# Editing a minibinder against small ribosomal subunit protein bS18

The target is small ribosomal subunit protein bS18 from Candidatus Levybacteria bacterium.

Target sequence: MKKKQFKRPARKISVPKECYFCKEEKEPWYSDVASLQKFVTDRGKIVGRLRNGLCARHQRRLTFAIKHARIIALMPYTQRD

Starting minibinder, 94 residues: GMSTVERLKLLVKRLKEILKKNKFSKDDREDIELYIRYGEAYVGMAEKGEISEKAFSKAFEALVDIVEKAAERIEKDNGKAADELMEALDEVVQ

This is the structural model for those sequences.
Amino acid sequence: MKKKQFKRPARKISVPKECYFCKEEKEPWYSDVASLQKFVTDRGKIVGRLRNGLCARHQRRLTFAIKHARIIALMPYTQRD
Amino acid sequence: GMSTVERLKLLVKRLKEILKKNKFSKDDREDIELYIRYGEAYVGMAEKGEISEKAFSKAFEALVDIVEKAAERIEKDNGKAADELMEALDEVVQ
Repeated sequence: MKKKQFKRPARKISVPKECYFCKEEKEPWYSDVASLQKFVTDRGKIVGRLRNGLCARHQRRLTFAIKHARIIALMPYTQRD
Repeated sequence: GMSTVERLKLLVKRLKEILKKNKFSKDDREDIELYIRYGEAYVGMAEKGEISEKAFSKAFEALVDIVEKAAERIEKDNGKAADELMEALDEVVQ
């Protein structure tokens, strides 16, 4: 019995065409919380690469920067901290 | 044995030496320079008493892990530099 899932593509998801950090000519850094927060949901999850448009190297650097911001308590692991 | 702060200082020193000794792509050089900046920031926090031992140990472990991942990524294009990165990690992870 076939499922209907392949008949109903999801709505188009607007993904930036250019990596934010490449465009801004800057690097993710643990203390630049304003830039990092652009890529974290209200619940504190890091936005996946499919939705954020970052290149592979900047995704890697972003994840590392957010990890360190959390280690030194500049960013919460949750939205309400 | 070395303290974890002394281990991080050694890692930073070795990363700087490896950058001088080897040629890297722009992206790989920037990655290693970034890891050096993190190492220096954490050493500074530790020397000022601005970071707990627990947080410092987590930061050190995260930095070791990312350098190891970088060595694995670089290996195909620059095996000598990758070997030197792994050797530096062996020195600090006792």

Nothing here is measured experimentally; all structures and effects on binding are computational predictions.

## Mutant 1: Y38F

The starting design serves as the first parent. Its Y38, on helix 2, lies against target W29, Y30, F64 and H68 and hydrogen-bonds to the backbone of Y30. Y38F removes only the hydroxyl.

The edit is predicted to be damaging, and Y38 stays. The mutant cannot be placed reliably on the target, so the loss of the hydrogen bond is only a plausible cause.

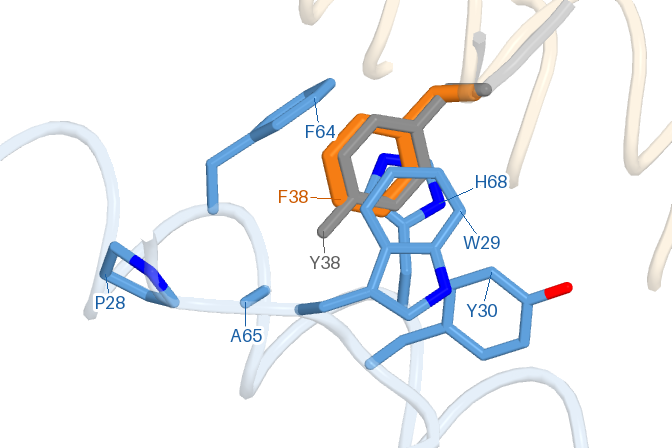
Binder edit Y38F, with the old side chain in gray, the new one in orange, and target residues including W29, Y30, F64 and H68 in blue. Each close-up shows one of several predicted models, with close polar atoms joined by dashes; some don't hold up in repeat predictions, and the text doesn't count them.

## Mutant 2: Y42F

Y42F removes the hydroxyl one turn further along helix 2, where binder Y42 touches target H68 and hydrogen-bonds to it.

This mutant is superior by the score and becomes the parent. F42 gives up the hydrogen bond but contacts target Y30, H68 and I72, while binder loop residue I51 also reaches I72. A plain aromatic ring probably suits this largely nonpolar patch better.

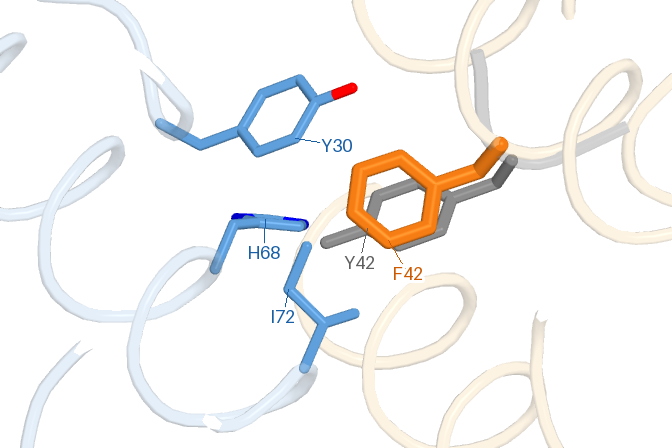
Binder edit Y42F beside target Y30, H68 and I72.

## Mutant 3: K58L

Binder K58, on helix 3, rests against target I71. K58L replaces it with a branched, uncharged side chain.

The edit is predicted to be tolerated, with no clear gain, and the parent keeps K58. Leucine touches the same I71, suggesting that the hydrocarbon stem of lysine already supplies what this contact needs.

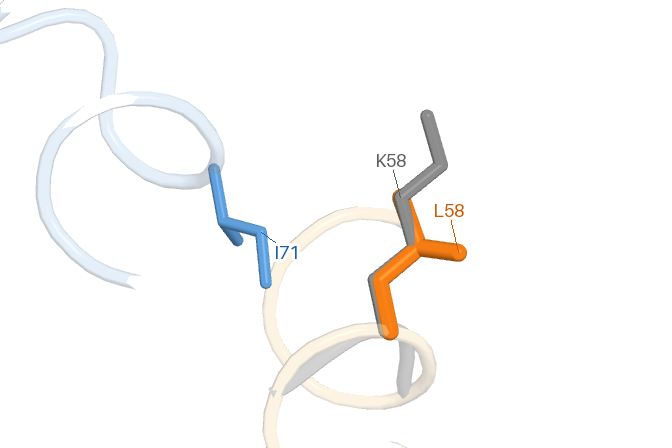
Binder edit K58L next to target I71.

## Mutant 4: A59Q

A59Q puts a longer, polar side chain on helix 3, where the backbone of binder A59 hydrogen-bonds to target H68.

The predicted effect is strongly negative. Q59 hydrogen-bonds to both the side chain and backbone of target H68 and touches H68 and I71, but binder F42 loses target Y30 and I72. The added bulk may hold the neighboring nonpolar surfaces apart, at a cost the hydrogen bonds do not repay.

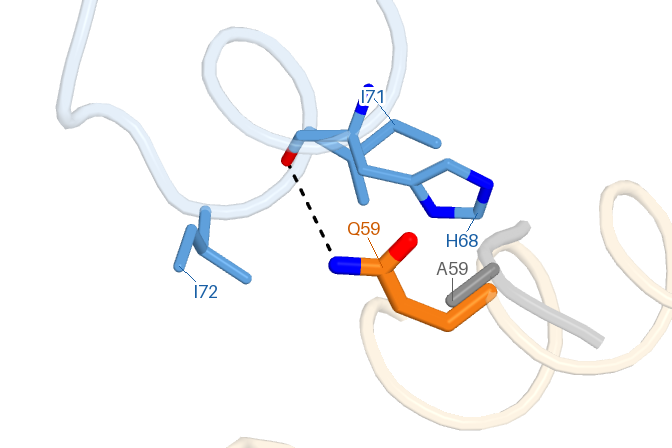
Binder edit A59Q with target H68, I71 and I72.

## Mutant 5: E72K

Binder E72, on helix 3, has no persistent contact with the target. E72K reverses its charge.

The reversal is predicted to be advantageous, and the parent becomes Y42F/E72K. K72 has no persistent target partner either, so the contacts do not explain the gain.

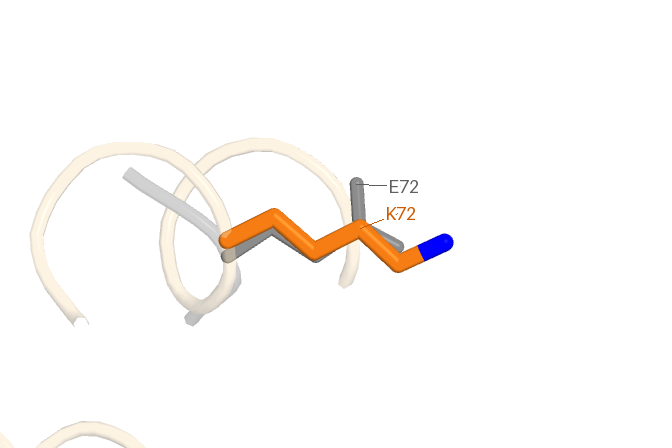
Binder edit E72K, with no target residue near enough to draw.

## Mutant 6: L34F

On helix 2, binder L34 sits against target W29 and R61. L34F introduces a larger, flat ring.

The mutant is inferior by the score and is set aside. F34 touches target E27, R61 and F64 but no longer W29. Binder Y38 gains contact with target A65 and a hydrogen bond to the backbone of target P28, while binder D27 loses its packing against target R57 and its backbone hydrogen bond to target R61. The ring seems to shift how helix 2 is seated.

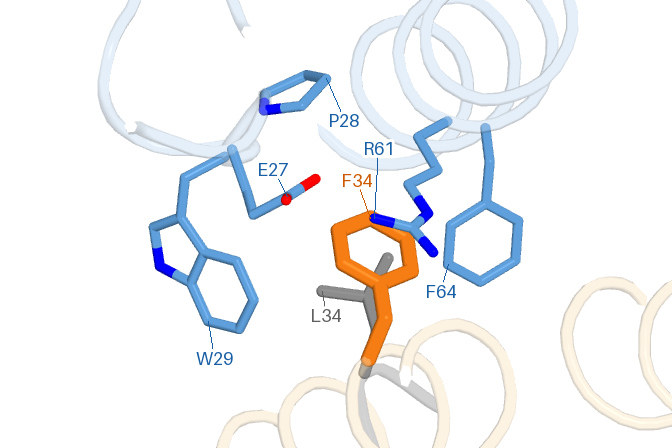
Binder edit L34F among target E27, P28, W29, R61 and F64.

## Mutant 7: Y38V

Y38V puts a short, branched side chain in place of the binder tyrosine that spans target W29, Y30, F64 and H68 and bonds to the Y30 backbone.

This edit is predicted to be severely damaging. V38 still reaches target W29, F64 and H68, and binder L34 picks up F64, but both V38 and binder F42 are out of touch with target Y30. Valine is probably too small to fill the site, and its side chain cannot hydrogen-bond.

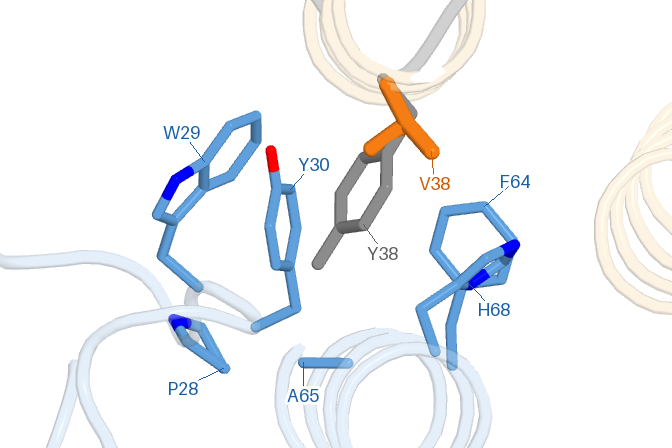
Binder edit Y38V facing target residues including W29, Y30, F64 and H68.

## Mutant 8: A62V

Binder A62, on helix 3, contacts target K67. A62V enlarges it by two methyl groups.

The predicted effect is neutral, so A62 remains. V62 touches target F64, H68 and I71 as well as K67. There appears to be room for valine, although the wider contact brings no evident benefit.

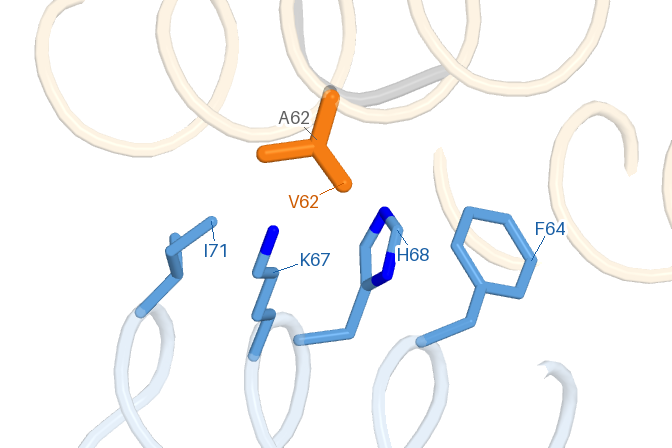
Binder edit A62V with target F64, K67, H68 and I71.

## Mutant 9: L63Q

L63Q places an amide on helix 3, where binder L63 leans on target F64.

The predicted effect is positive, making Y42F/E72K/L63Q the parent. Q63 keeps the F64 contact and adds a hydrogen bond to target H68. That bond is the likely benefit, perhaps because it gives the histidine a polar partner of the kind removed by Y42F.

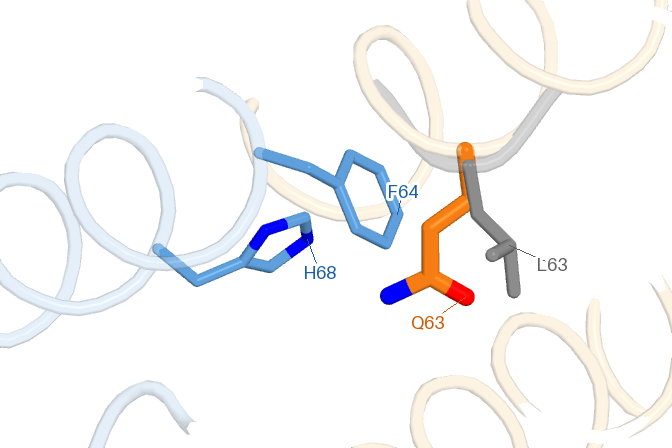
Binder edit L63Q beside target F64 and H68.

## Mutant 10: A59M

In the current parent, binder A59 touches target I71. A59M substitutes a long, flexible, nonpolar side chain.

By the score, the mutant is far inferior. M59 contacts target H68 in place of I71, and binder Q63 loses both its hydrogen bond to H68 and its contact with target F64. Since glutamine and methionine each disrupt a neighbor, the problem is more likely size than polarity.

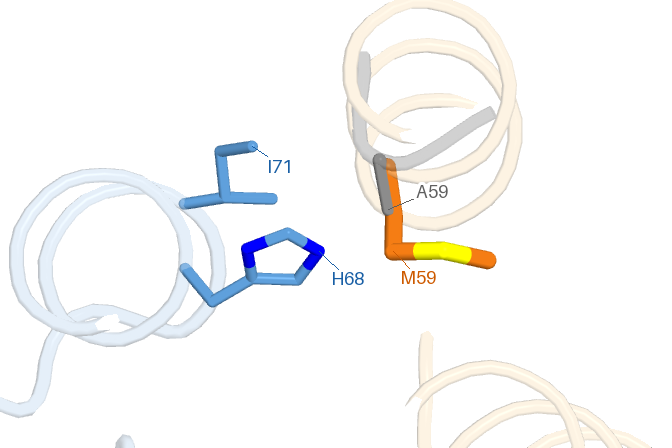
Binder edit A59M near target H68 and I71.

## Mutant 11: Y38F

Y38F now enters the Y42F/E72K/L63Q parent, in which binder Y38 still contacts target W29, Y30, F64 and H68 and bonds to the Y30 backbone.

Once more the predicted effect is negative. F38 keeps those ring contacts and adds target A65, and binder A41 reaches target W29. However, the bond to the Y30 backbone is gone, and binder Q63 loses target F64 and H68. The hydroxyl may both anchor the ring and help keep nearby side chains aligned.

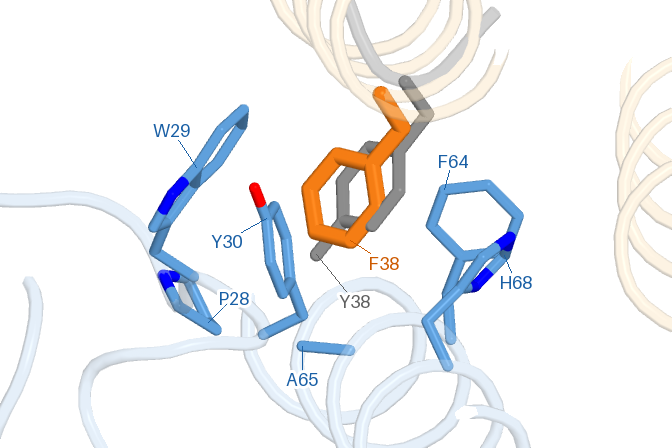
Binder edit Y38F amid target P28, W29, Y30, F64, A65 and H68.

## Mutant 12: A59S

A59S adds a hydroxyl to the binder alanine that lies against target I71.

Serine is predicted to be tolerated, with the mutant about level with the parent, and is not carried forward. S59 hydrogen-bonds to target H68, while the I71 contact and the bond from binder Q63 to H68 disappear. Serine seems small enough to fit, but it may simply trade one hydrogen bond for another.

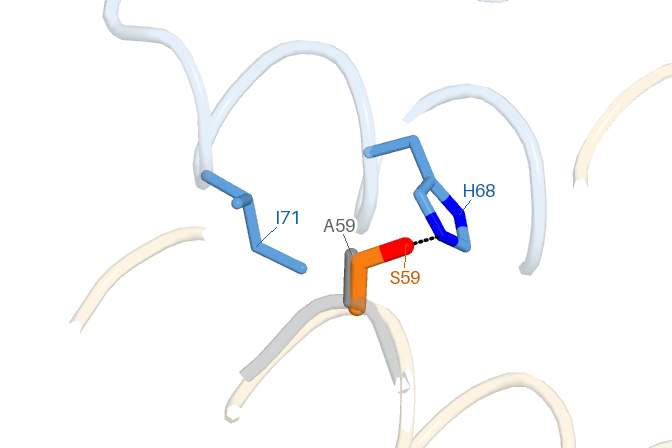
Binder edit A59S with target H68 and I71.

## Mutant 13: R73K

Binder R73, on helix 3, lies against target R60 despite their shared positive charge. R73K keeps the charge and exchanges the guanidinium group for an amine.

The exchange is predicted to be highly damaging. K73 stays near R60 without packing against it, and binder E30 is no longer close to the like-charged target E27. Flat guanidinium groups can stack on one another, so lysine may retain the repulsion while losing the contact that offsets it.

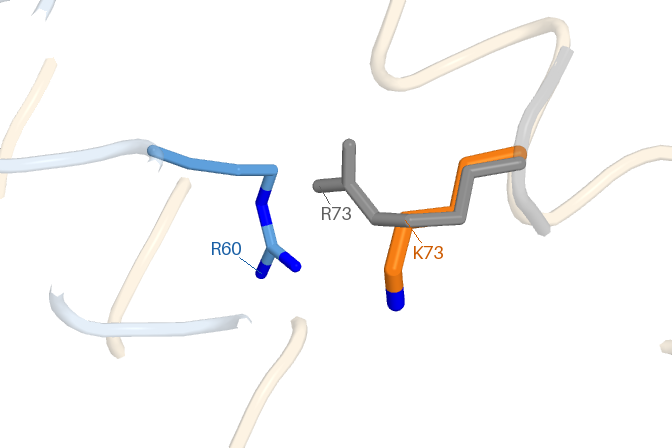
Binder edit R73K next to target R60.

## Mutant 14: Y38R

Y38R brings a flexible, positive side chain to the site where binder Y38 meets target W29, Y30, F64 and H68 and bonds to the Y30 backbone.

This mutant is far inferior by the score. Its modelled placement is too uncertain for contacts to be read. Arginine plausibly fails to reproduce the fit of the tyrosine ring and hydroxyl, and it adds positive charge against an already basic target.

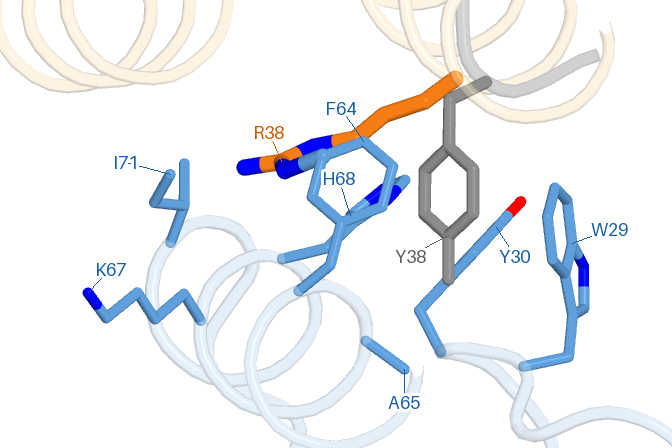
Binder edit Y38R with target residues including W29, Y30, F64, K67 and H68.

## Mutant 15: A62V

A62V returns in a parent that now carries Q63 next door. Binder A62 still touches target K67.

The edit is again predicted to be tolerated without a gain, and the parent is unchanged. V62 contacts target F64, K67 and H68, and binder Y38 gains target A65. With either leucine or glutamine as its neighbor, extra packing at this position seems to count for little.

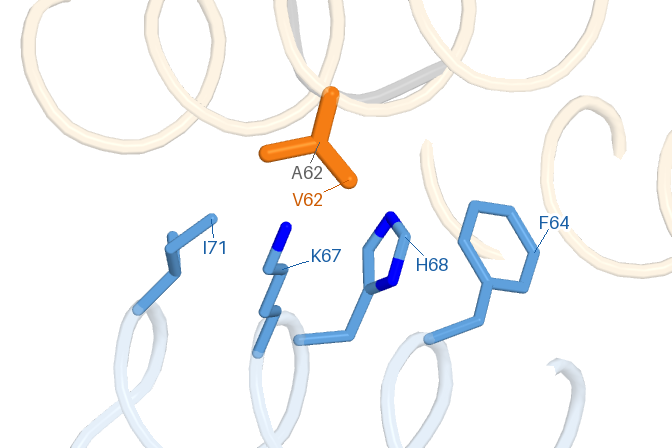
Binder edit A62V alongside target F64, K67, H68 and I71.

## Mutant 16: D31Y

Binder D31, on helix 2, forms salt bridges with target R60 and R61. D31Y replaces its carboxylate with a bulky, neutral ring.

The predicted effect is sharply negative, and no dependable arrangement of the complex emerges. Tyrosine cannot form those salt bridges, which is a likely cause, although its size may also contribute.

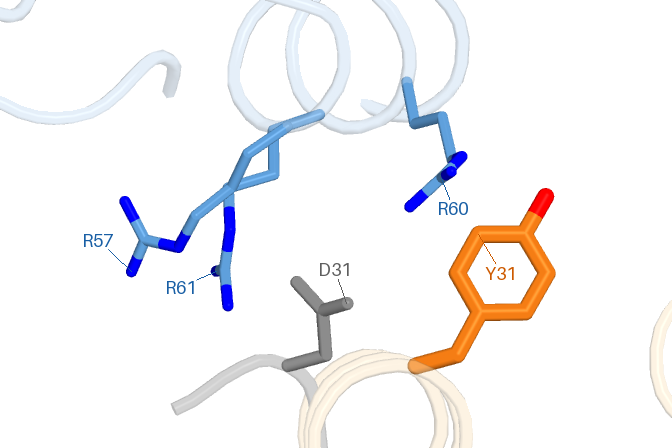
Binder edit D31Y near target R57, R60 and R61.

## Y42F/L63Q/E72K

The best design overall carries Y42F/L63Q/E72K. It is far superior to the starting design by the score, and its interface is predicted with confidence.

Final sequence: GMSTVERLKLLVKRLKEILKKNKFSKDDREDIELYIRYGEAFVGMAEKGEISEKAFSKAFEAQVDIVEKAAKRIEKDNGKAADELMEALDEVVQ

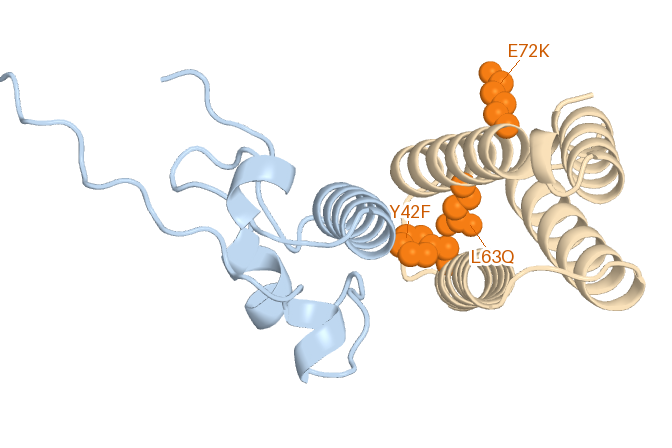
The whole final complex, with the target in pale blue, the binder in pale orange, and the side chains changed by Y42F/L63Q/E72K as orange spheres.

## What the target wants from a binder

The predictions favor a binder whose helices 2 and 3 cover target W29, Y30, F64, H68, I71 and I72. At the center, binder position 38 favors tyrosine, whose ring packs widely while its hydroxyl reaches the target backbone. Binder position 42 does better with phenylalanine than tyrosine, and position 63 with a glutamine that can hydrogen-bond to target H68. Position 34 prefers leucine to phenylalanine, and position 59 calls for a small residue, alanine or serine.

Target R57, R60 and R61 are met by acidic binder residues D27, E30 and D31, of which only D31 is probed here. Arginine is favored over lysine at binder position 73, against target R60. Lysine is favored over glutamate at binder position 72, for reasons the contacts do not reveal.

The predictions argue against replacing binder Y38, enlarging L34, putting a long side chain at position 59, or giving up D31 or R73. Added hydrophobicity at binder positions 58 and 62 is tolerated without benefit, and new contacts are best avoided when they displace those of their neighbors.